# A minibinder against phosphoribosyl-AMP cyclohydrolase

An aspartate, set in a loop with another close by on either side, was the most distinctive residue of this site. Beside that acidic cluster lay a strip of hydrophobic side chains on the strands, bordered by charged loops. The target was phosphoribosyl-AMP cyclohydrolase, an enzyme of histidine biosynthesis, from Candidatus Diapherotrites archaeon CG10_big_fil_rev_8_21_14_0_10_31_34.

Target sequence: MNQEKIDWKKGNGLLPTIIQEEKNREVLMLAYSTKESLEKAFQTKQGWYYSRSRKKLWRKGETSGNTQKLKKVFVDCDKDTLLFKVEQKGNACHLNKKNCFEEIK

Starting 63-residue minibinder: MSVDLEELLEEARRRGGLGFRAFAKAFRVYAEDAPDGSPRSERQRAALARMYEELVEEERRAS

Computed backbone of the complex, before any changes:
Amino acid sequence: MNQEKIDWKKGNGLLPTIIQEEKNREVLMLAYSTKESLEKAFQTKQGWYYSRSRKKLWRKGETSGNTQKLKKVFVDCDKDTLLFKVEQKGNACHLNKKNCFEEIK
Amino acid sequence: MSVDLEELLEEARRRGGLGFRAFAKAFRVYAEDAPDGSPRSERQRAALARMYEELVEEERRAS
């Protein structure tokens, strides 16, 4: 069991999280985690994060369907940055799904 | 012409803070996985530059 102590105090309850596609190792996004969003991510095996602008938890792909299956979580050696390895679901769009729209060709 | 990510990395180190330190770590993950010259490498470089710009914008709004 590879459990390390996460230093939540360093970020005042918020820690940056790097999200990486497990299959091809692409860095997908940078987001933020709280203790609560991390617990939700483990419980659901989904990419859960905290929105600083909306001040609430959110799940990537909840609206679009391009969800992130959580495969592994690491913490860096400073204990203040998380790495989520995810399986990014959806053939739909590797671009932002805000405008995943129909093709006319 | 590609973005000078090494200069952004140096700037991130100078700015400090958890967000910019995380950018530096994301840059290292990219560098180990996507060597230069490929279309994937260019896409990843653009994504990292955008992540950096977003961090700068957030810092500006907070100050």

The structures described here, and all gains, losses and neutral effects, were computational estimates rather than measurements.

The binder's second helix ran from the target's Asp76, Asp78 and Asp80, across Pro16 and Ile18, to Arg25. Its third helix stretched from the target's Asn24 and Glu26, past Val27, Met29 and Leu30, to Arg52. Each round mutated the working design, the best found so far, and was judged against it.

## The aspartate loop and the edges of the site

Round 1 combined R21K and A26I. The binder's Arg21 had formed salt bridges with the target's Asp78 and Asp80, close to the like charge of Lys10, while Ala26 rested on the target's Ile18. According to the prediction, the pair made the binder no better or worse at holding the target, and it was not kept. Lysine preserved the salt bridges, and isoleucine reached the target's Val27 as well as Ile18. The binder's Val29 lost Val27, however, so one hydrophobic contact may simply have replaced another.

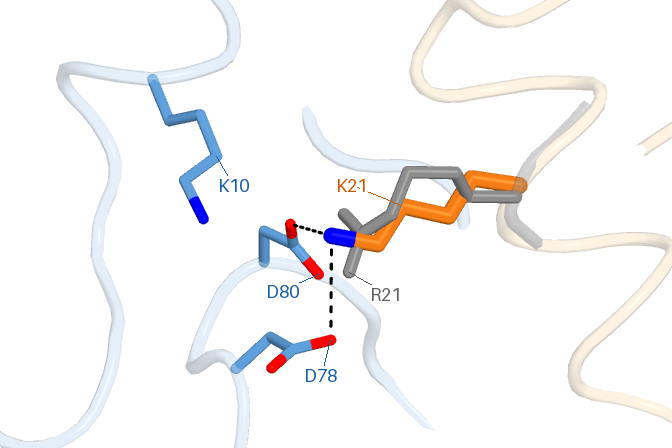
R21K beside the target's Lys10, Asp78 and Asp80, with the old side chain gray, the new one orange and target residues blue. The close-ups each come from a single predicted structure, whose polar contacts are dashed; the discussion ignores those that don't recur across predictions.

Round 2 tried L55A, shortening a third-helix leucine that lay against the target's Leu30. Per the model, this probably lowered affinity, and the leucine stayed. The variant could not be placed reliably on the target. Alanine presumably left hydrophobic surface uncovered, although the leucine may also have supported the binder's own fold.

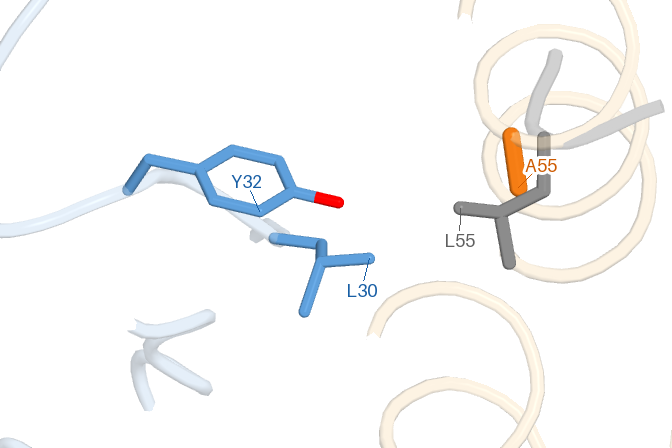
L55A with the target's Leu30 and Tyr32.

Round 3 made D33N at the far end of the second helix, where the aspartate leaned on the target's Arg25 and formed a salt bridge with it. Introduced into the working design, the mutation produced a predicted gain in binding and was carried forward. Asparagine kept the packing and formed a hydrogen bond to the backbone of Arg25. An amide can donate hydrogen bonds as a carboxylate cannot, and this backbone bond may have been worth more than an exposed ion pair.

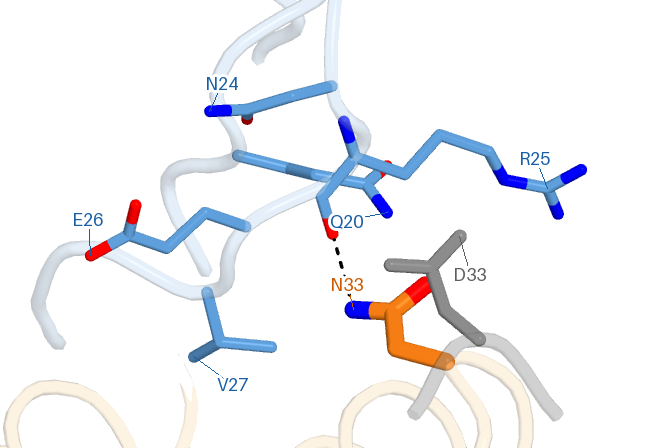
D33N beside the target's Asn24, Arg25 and Glu26.

The change in round 4 was K25N together with Y30W. The binder's Lys25 had formed salt bridges with the target's Asp76, Asp78 and Asp80 and a hydrogen bond with Thr81, whereas Tyr30 only grazed the target's Val27. The predicted hold was far looser, and the pair was dropped. No dependable binding arrangement emerged. A short, neutral asparagine could hardly replace a lysine amid so much negative charge, but the bulky tryptophan may have shared the blame.

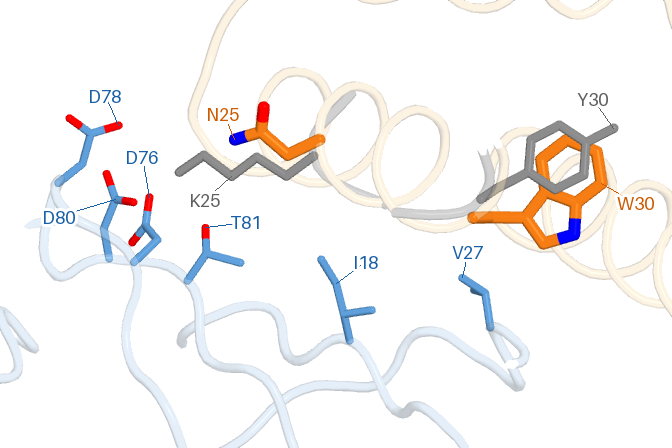
K25N and Y30W, laid onto the earlier design's pose, with the target's Val27, Asp76, Asp78, Asp80 and Thr81.

Round 5 tested R21Y, replacing an arginine then paired with the target's Asp80. After this mutation the binder was predicted to bind far more loosely, so the arginine remained. The model found no convincing placement. Since lysine had been tolerated here in round 1, albeit alongside another mutation, the position seemed to need a positive charge on a long, flexible chain.

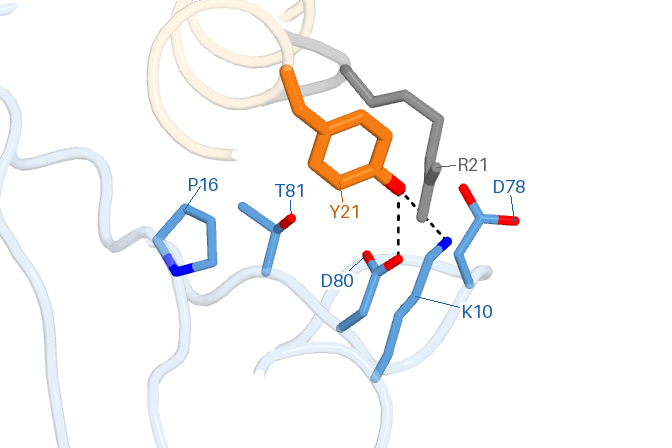
R21Y with the target's Lys10, Asp78 and Asp80.

## The hydrophobic strands and the target's Arg52

Round 6 paired P39W with R50H, at third-helix positions that had no lasting contact with the target. According to the prediction, they made the binder worse at holding it, and neither was kept. The new side chains found no steady partners, but the binder shifted, and its Asn33 and Arg40 lost their hydrogen bonds to the backbone of the target's Arg25 and Asn24. The effect was probably indirect, perhaps through the shape of the helix.

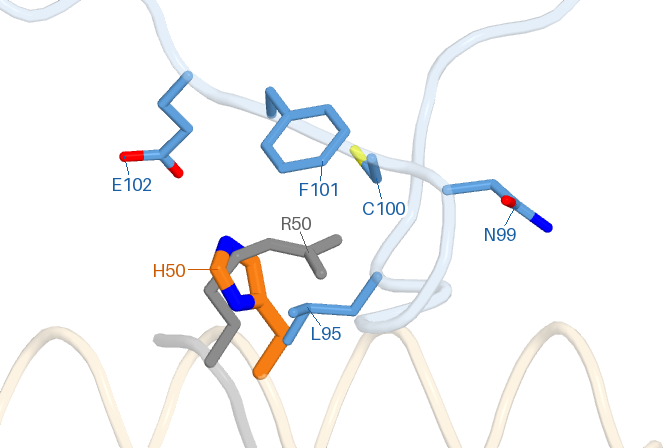
R50H with the target's Leu95, Asn99 and Phe101.

Round 7 introduced L55F, where the leucine now only brushed the target's Leu30 and Tyr32. Per the model, this probably lowered affinity sharply, and it was discarded. The complex had no well-defined arrangement. With both alanine and phenylalanine predicted to be worse, the space apparently suited a medium aliphatic side chain, however light its contact with the target.

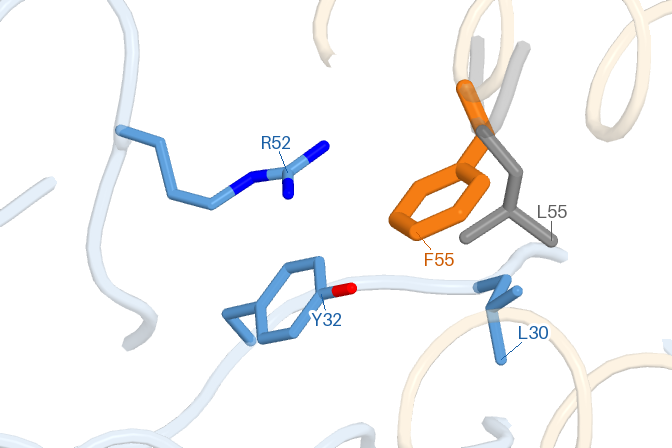
L55F with the target's Leu30, Tyr32 and Arg52.

Round 8 made A22L and A26F, enlarging the alanines that sat on the target's Pro16 and Ile18, respectively. Introduced into the working design, they produced a large predicted loss in binding and were set aside. The binder's position became uncertain. The second helix probably lay too close to the strand to accept so much added bulk, though the two effects could not be separated.

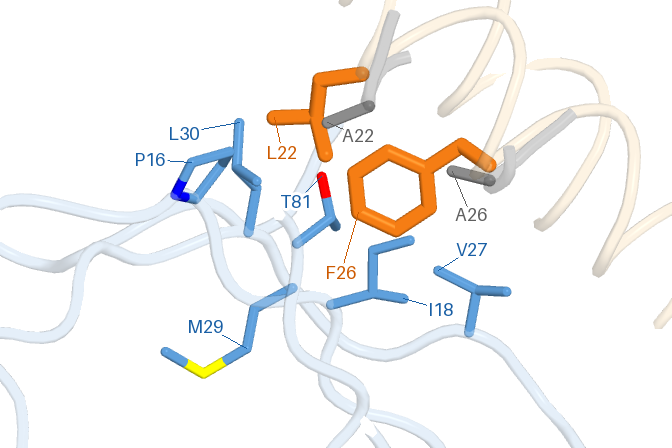
A22L and A26F over the target's Pro16, Ile18, Val27 and Leu30.

In round 9 the change was E58K, reversing the charge of a glutamate that lay against the target's Arg52 and formed a salt bridge with it. The computed hold was much looser, and the glutamate was retained. No trustworthy model of the complex resulted. Lysine would have turned attraction into repulsion, plausibly releasing this end of the third helix.

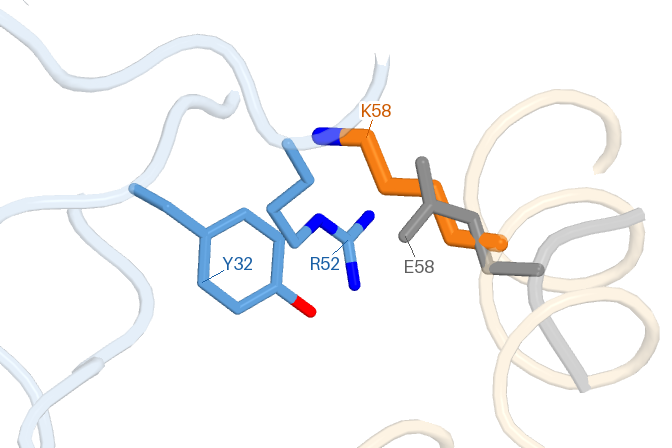
E58K, laid onto the earlier design's pose, with the target's Tyr32 and Arg52.

Round 10 tried A47T, at an alanine just within reach of the target's Val27 and Leu28. After this mutation the binder likely bound more tightly, according to the model, and the threonine joined the working design. It touched the same residues just as lightly, so the contacts did not explain the gain.

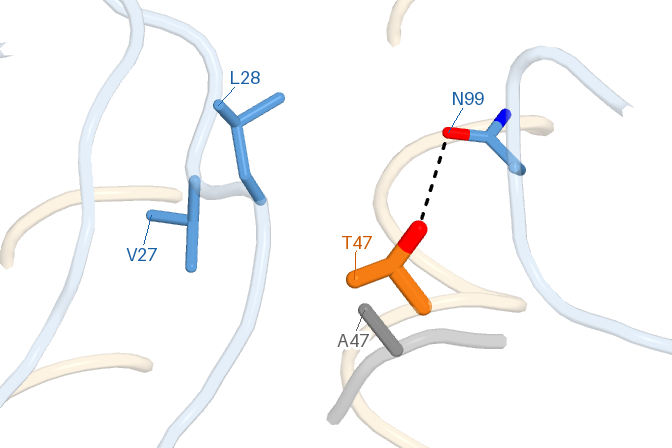
A47T with the target's Val27, Leu28 and Asn99.

Round 11 combined E53R and A62L, neither original residue having a regular partner on the target. According to the prediction, the pair made the binder better at holding the target, and both were adopted. Leu62 settled against the target's Arg52 and the binder's Glu59 gained a salt bridge to it, while Leu55 lost its packing against the target's Leu30. Arginine has a hydrocarbon stem as well as a charged tip, so a leucine and nearby glutamates could complement both. The binder's Arg53 made no steady contact, but an indirect contribution remained possible.

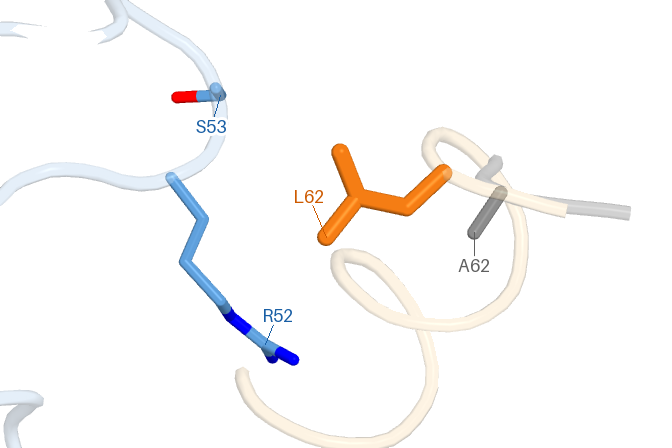
A62L beside the target's Arg52 and Ser53.

Round 12 brought V29I and P39E. The valine had touched the target's Gln20 and Val27, and the proline had no consistent contact. Per the model, the mutations probably boosted affinity, and both entered the working design. Ile29 lay against the target's Ile18 and Val27, its extra carbon perhaps improving the hydrophobic fit. Glu39 stayed clear of the target but may have favored the start of the third helix, so neither mutation could take sole credit.

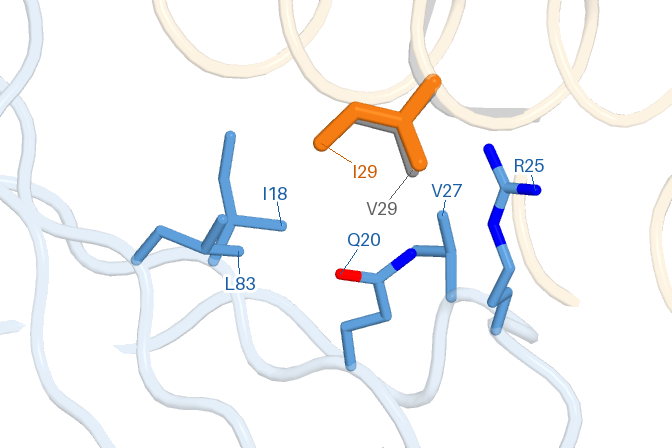
V29I with the target's Ile18, Gln20 and Val27.

## Around the target's Glu26 and Val27

Round 13 tested L48F, at a leucine that only skimmed the target's Val27. Introduced into the working design, it produced a predicted loss in binding and was not kept. The ring did pack against Val27, but the binder's Gln44 lost its own packing there, and Leu18 came away from the target's Lys10. The added bulk may have disturbed contacts more useful than those it made.

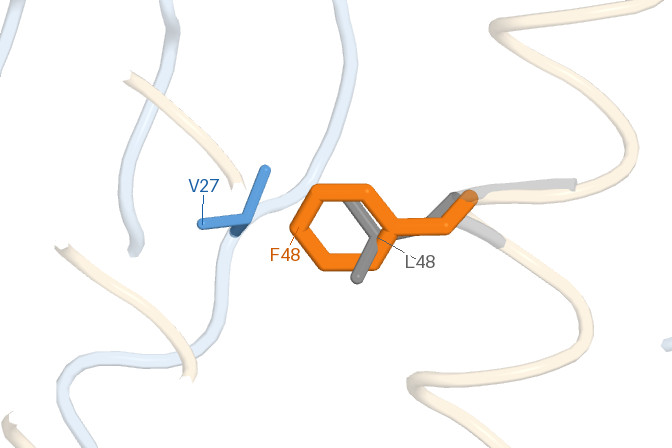
L48F with the target's Val27.

The change in round 14 was Q44N. The glutamine had lain across the target's Glu26 and Val27, forming a hydrogen bond to the backbone of Val27. The predicted hold was far looser, and the mutation was dropped. Asparagine scarcely reached Glu26 and made no backbone bond, and the binder's Arg40 also lost its packing on Glu26. The same amide, on a chain one carbon shorter, apparently could not span the gap.

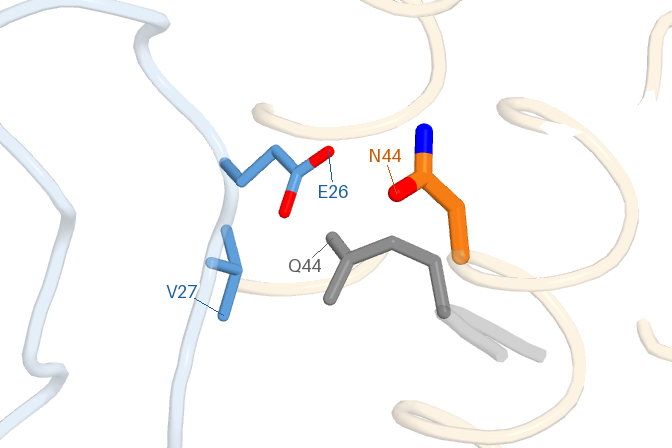
Q44N with the target's Glu26 and Val27.

Round 15 replaced the same glutamine, with its contacts to the target's Glu26 and Val27, by way of Q44R. After this mutation the binder was expected to bind more loosely, and glutamine stayed. Arg44 packed against Glu26 and bonded to the backbone of the target's Asn24 instead of Val27. The binder's Arg40 lost its contacts with both Asn24 and Glu26, suggesting that the newcomer had merely displaced it. Both substitutions at position 44 gave up the Val27 backbone bond, pointing to glutamine's particular reach.

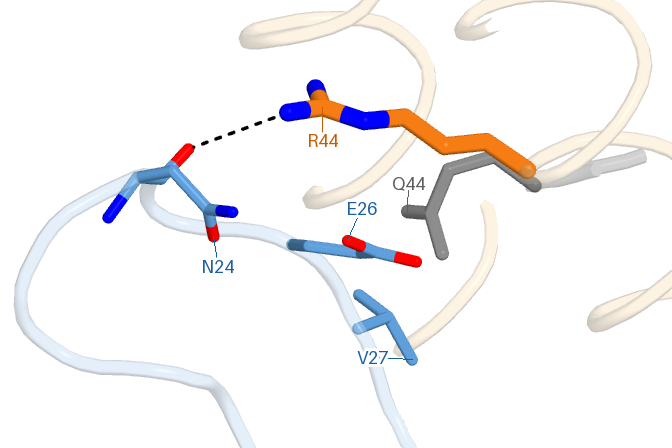
Q44R with the target's Asn24, Glu26 and Val27.

## The flanks of the interface

Round 16 made R61D near the binder's C terminus, where the arginine had a glancing contact with the target's Ser53. According to the prediction, the binder became no better or worse at holding the target, and the working design stood. Aspartate found no steady partner. The position was probably too peripheral for its charge to matter.

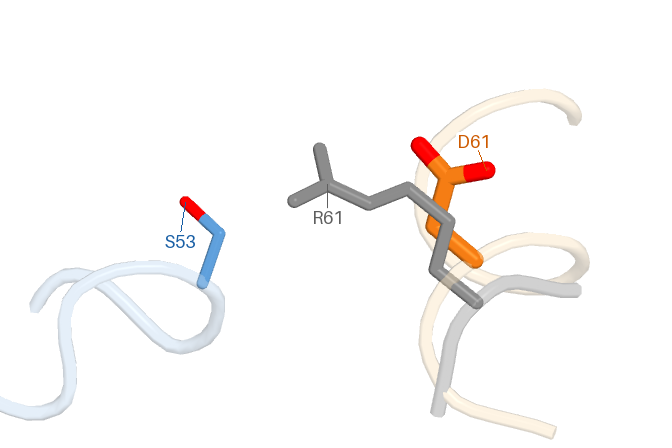
R61D with the target's Ser53.

Round 17 combined R21N and A22L. The arginine had formed salt bridges with the target's Asp78 and Asp80, and the alanine had rested on the target's Pro16. Per the model, the pair probably lowered affinity greatly, and it was discarded. Leu22 reached the target's Pro16, Ile18 and Leu30, but Asn21 only grazed Asp80 and Thr81, and the binder's Leu18 lost its contacts with Lys10 and Asp80. The missing charge offered an explanation consistent with round 5, although crowding by leucine, which was never tested alone, could have contributed.

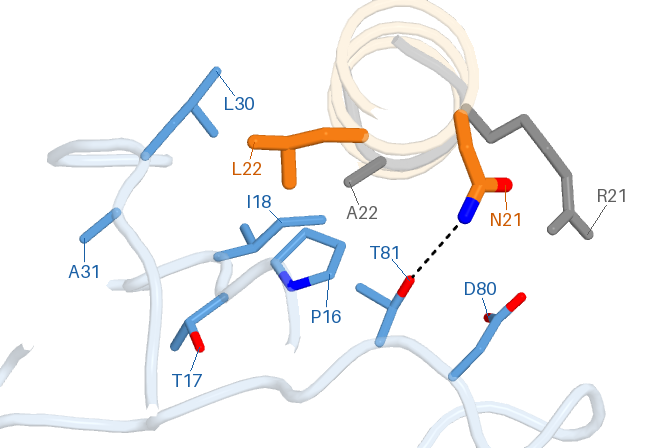
R21N and A22L with the target's Pro16, Ile18, Leu30, Asp80 and Thr81.

## The interface as a whole

The best design was the one reached in round 12, carrying V29I, D33N, P39E, A47T, E53R and A62L. It was predicted to bind far better than the starting design, with a confidently modelled interface.

Final sequence: MSVDLEELLEEARRRGGLGFRAFAKAFRIYAENAPDGSERSERQRATLARMYRELVEEERRLS

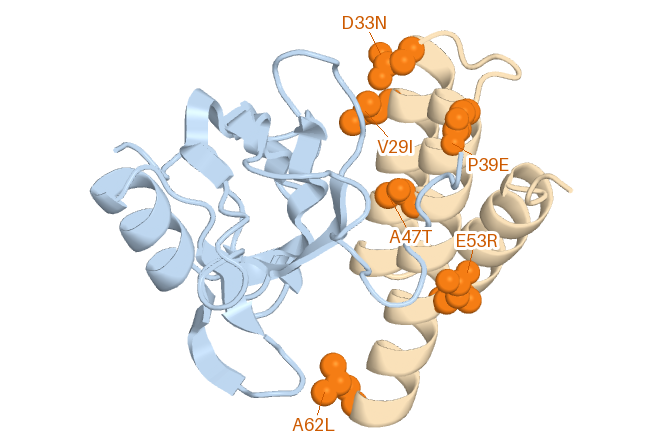
The final complex, with the target pale blue, the binder pale orange and side chains that differ from the start shown as orange spheres.

The predictions favored long, positive side chains at binder positions 21 and 25, facing the target's aspartate cluster. Along the strands they favored modest sizes: alanine at 22, alanine or possibly isoleucine at 26, isoleucine at 29, threonine at 47, and leucine at 48 and 55. Leu18 and Met51 also supplied packing but were never varied.

Around the target's Asn24 to Val27, the preferred binder residues were backbone hydrogen-bond donors: Asn33, Gln44 and the untested Arg40. The target's Arg52 was best met by glutamate at 58, accompanied by Glu59 and Leu62. The modelled results argued against removing or reversing the charges at either end of the site, shortening or lengthening Gln44, shrinking Leu55, and adding aromatic bulk along the strands.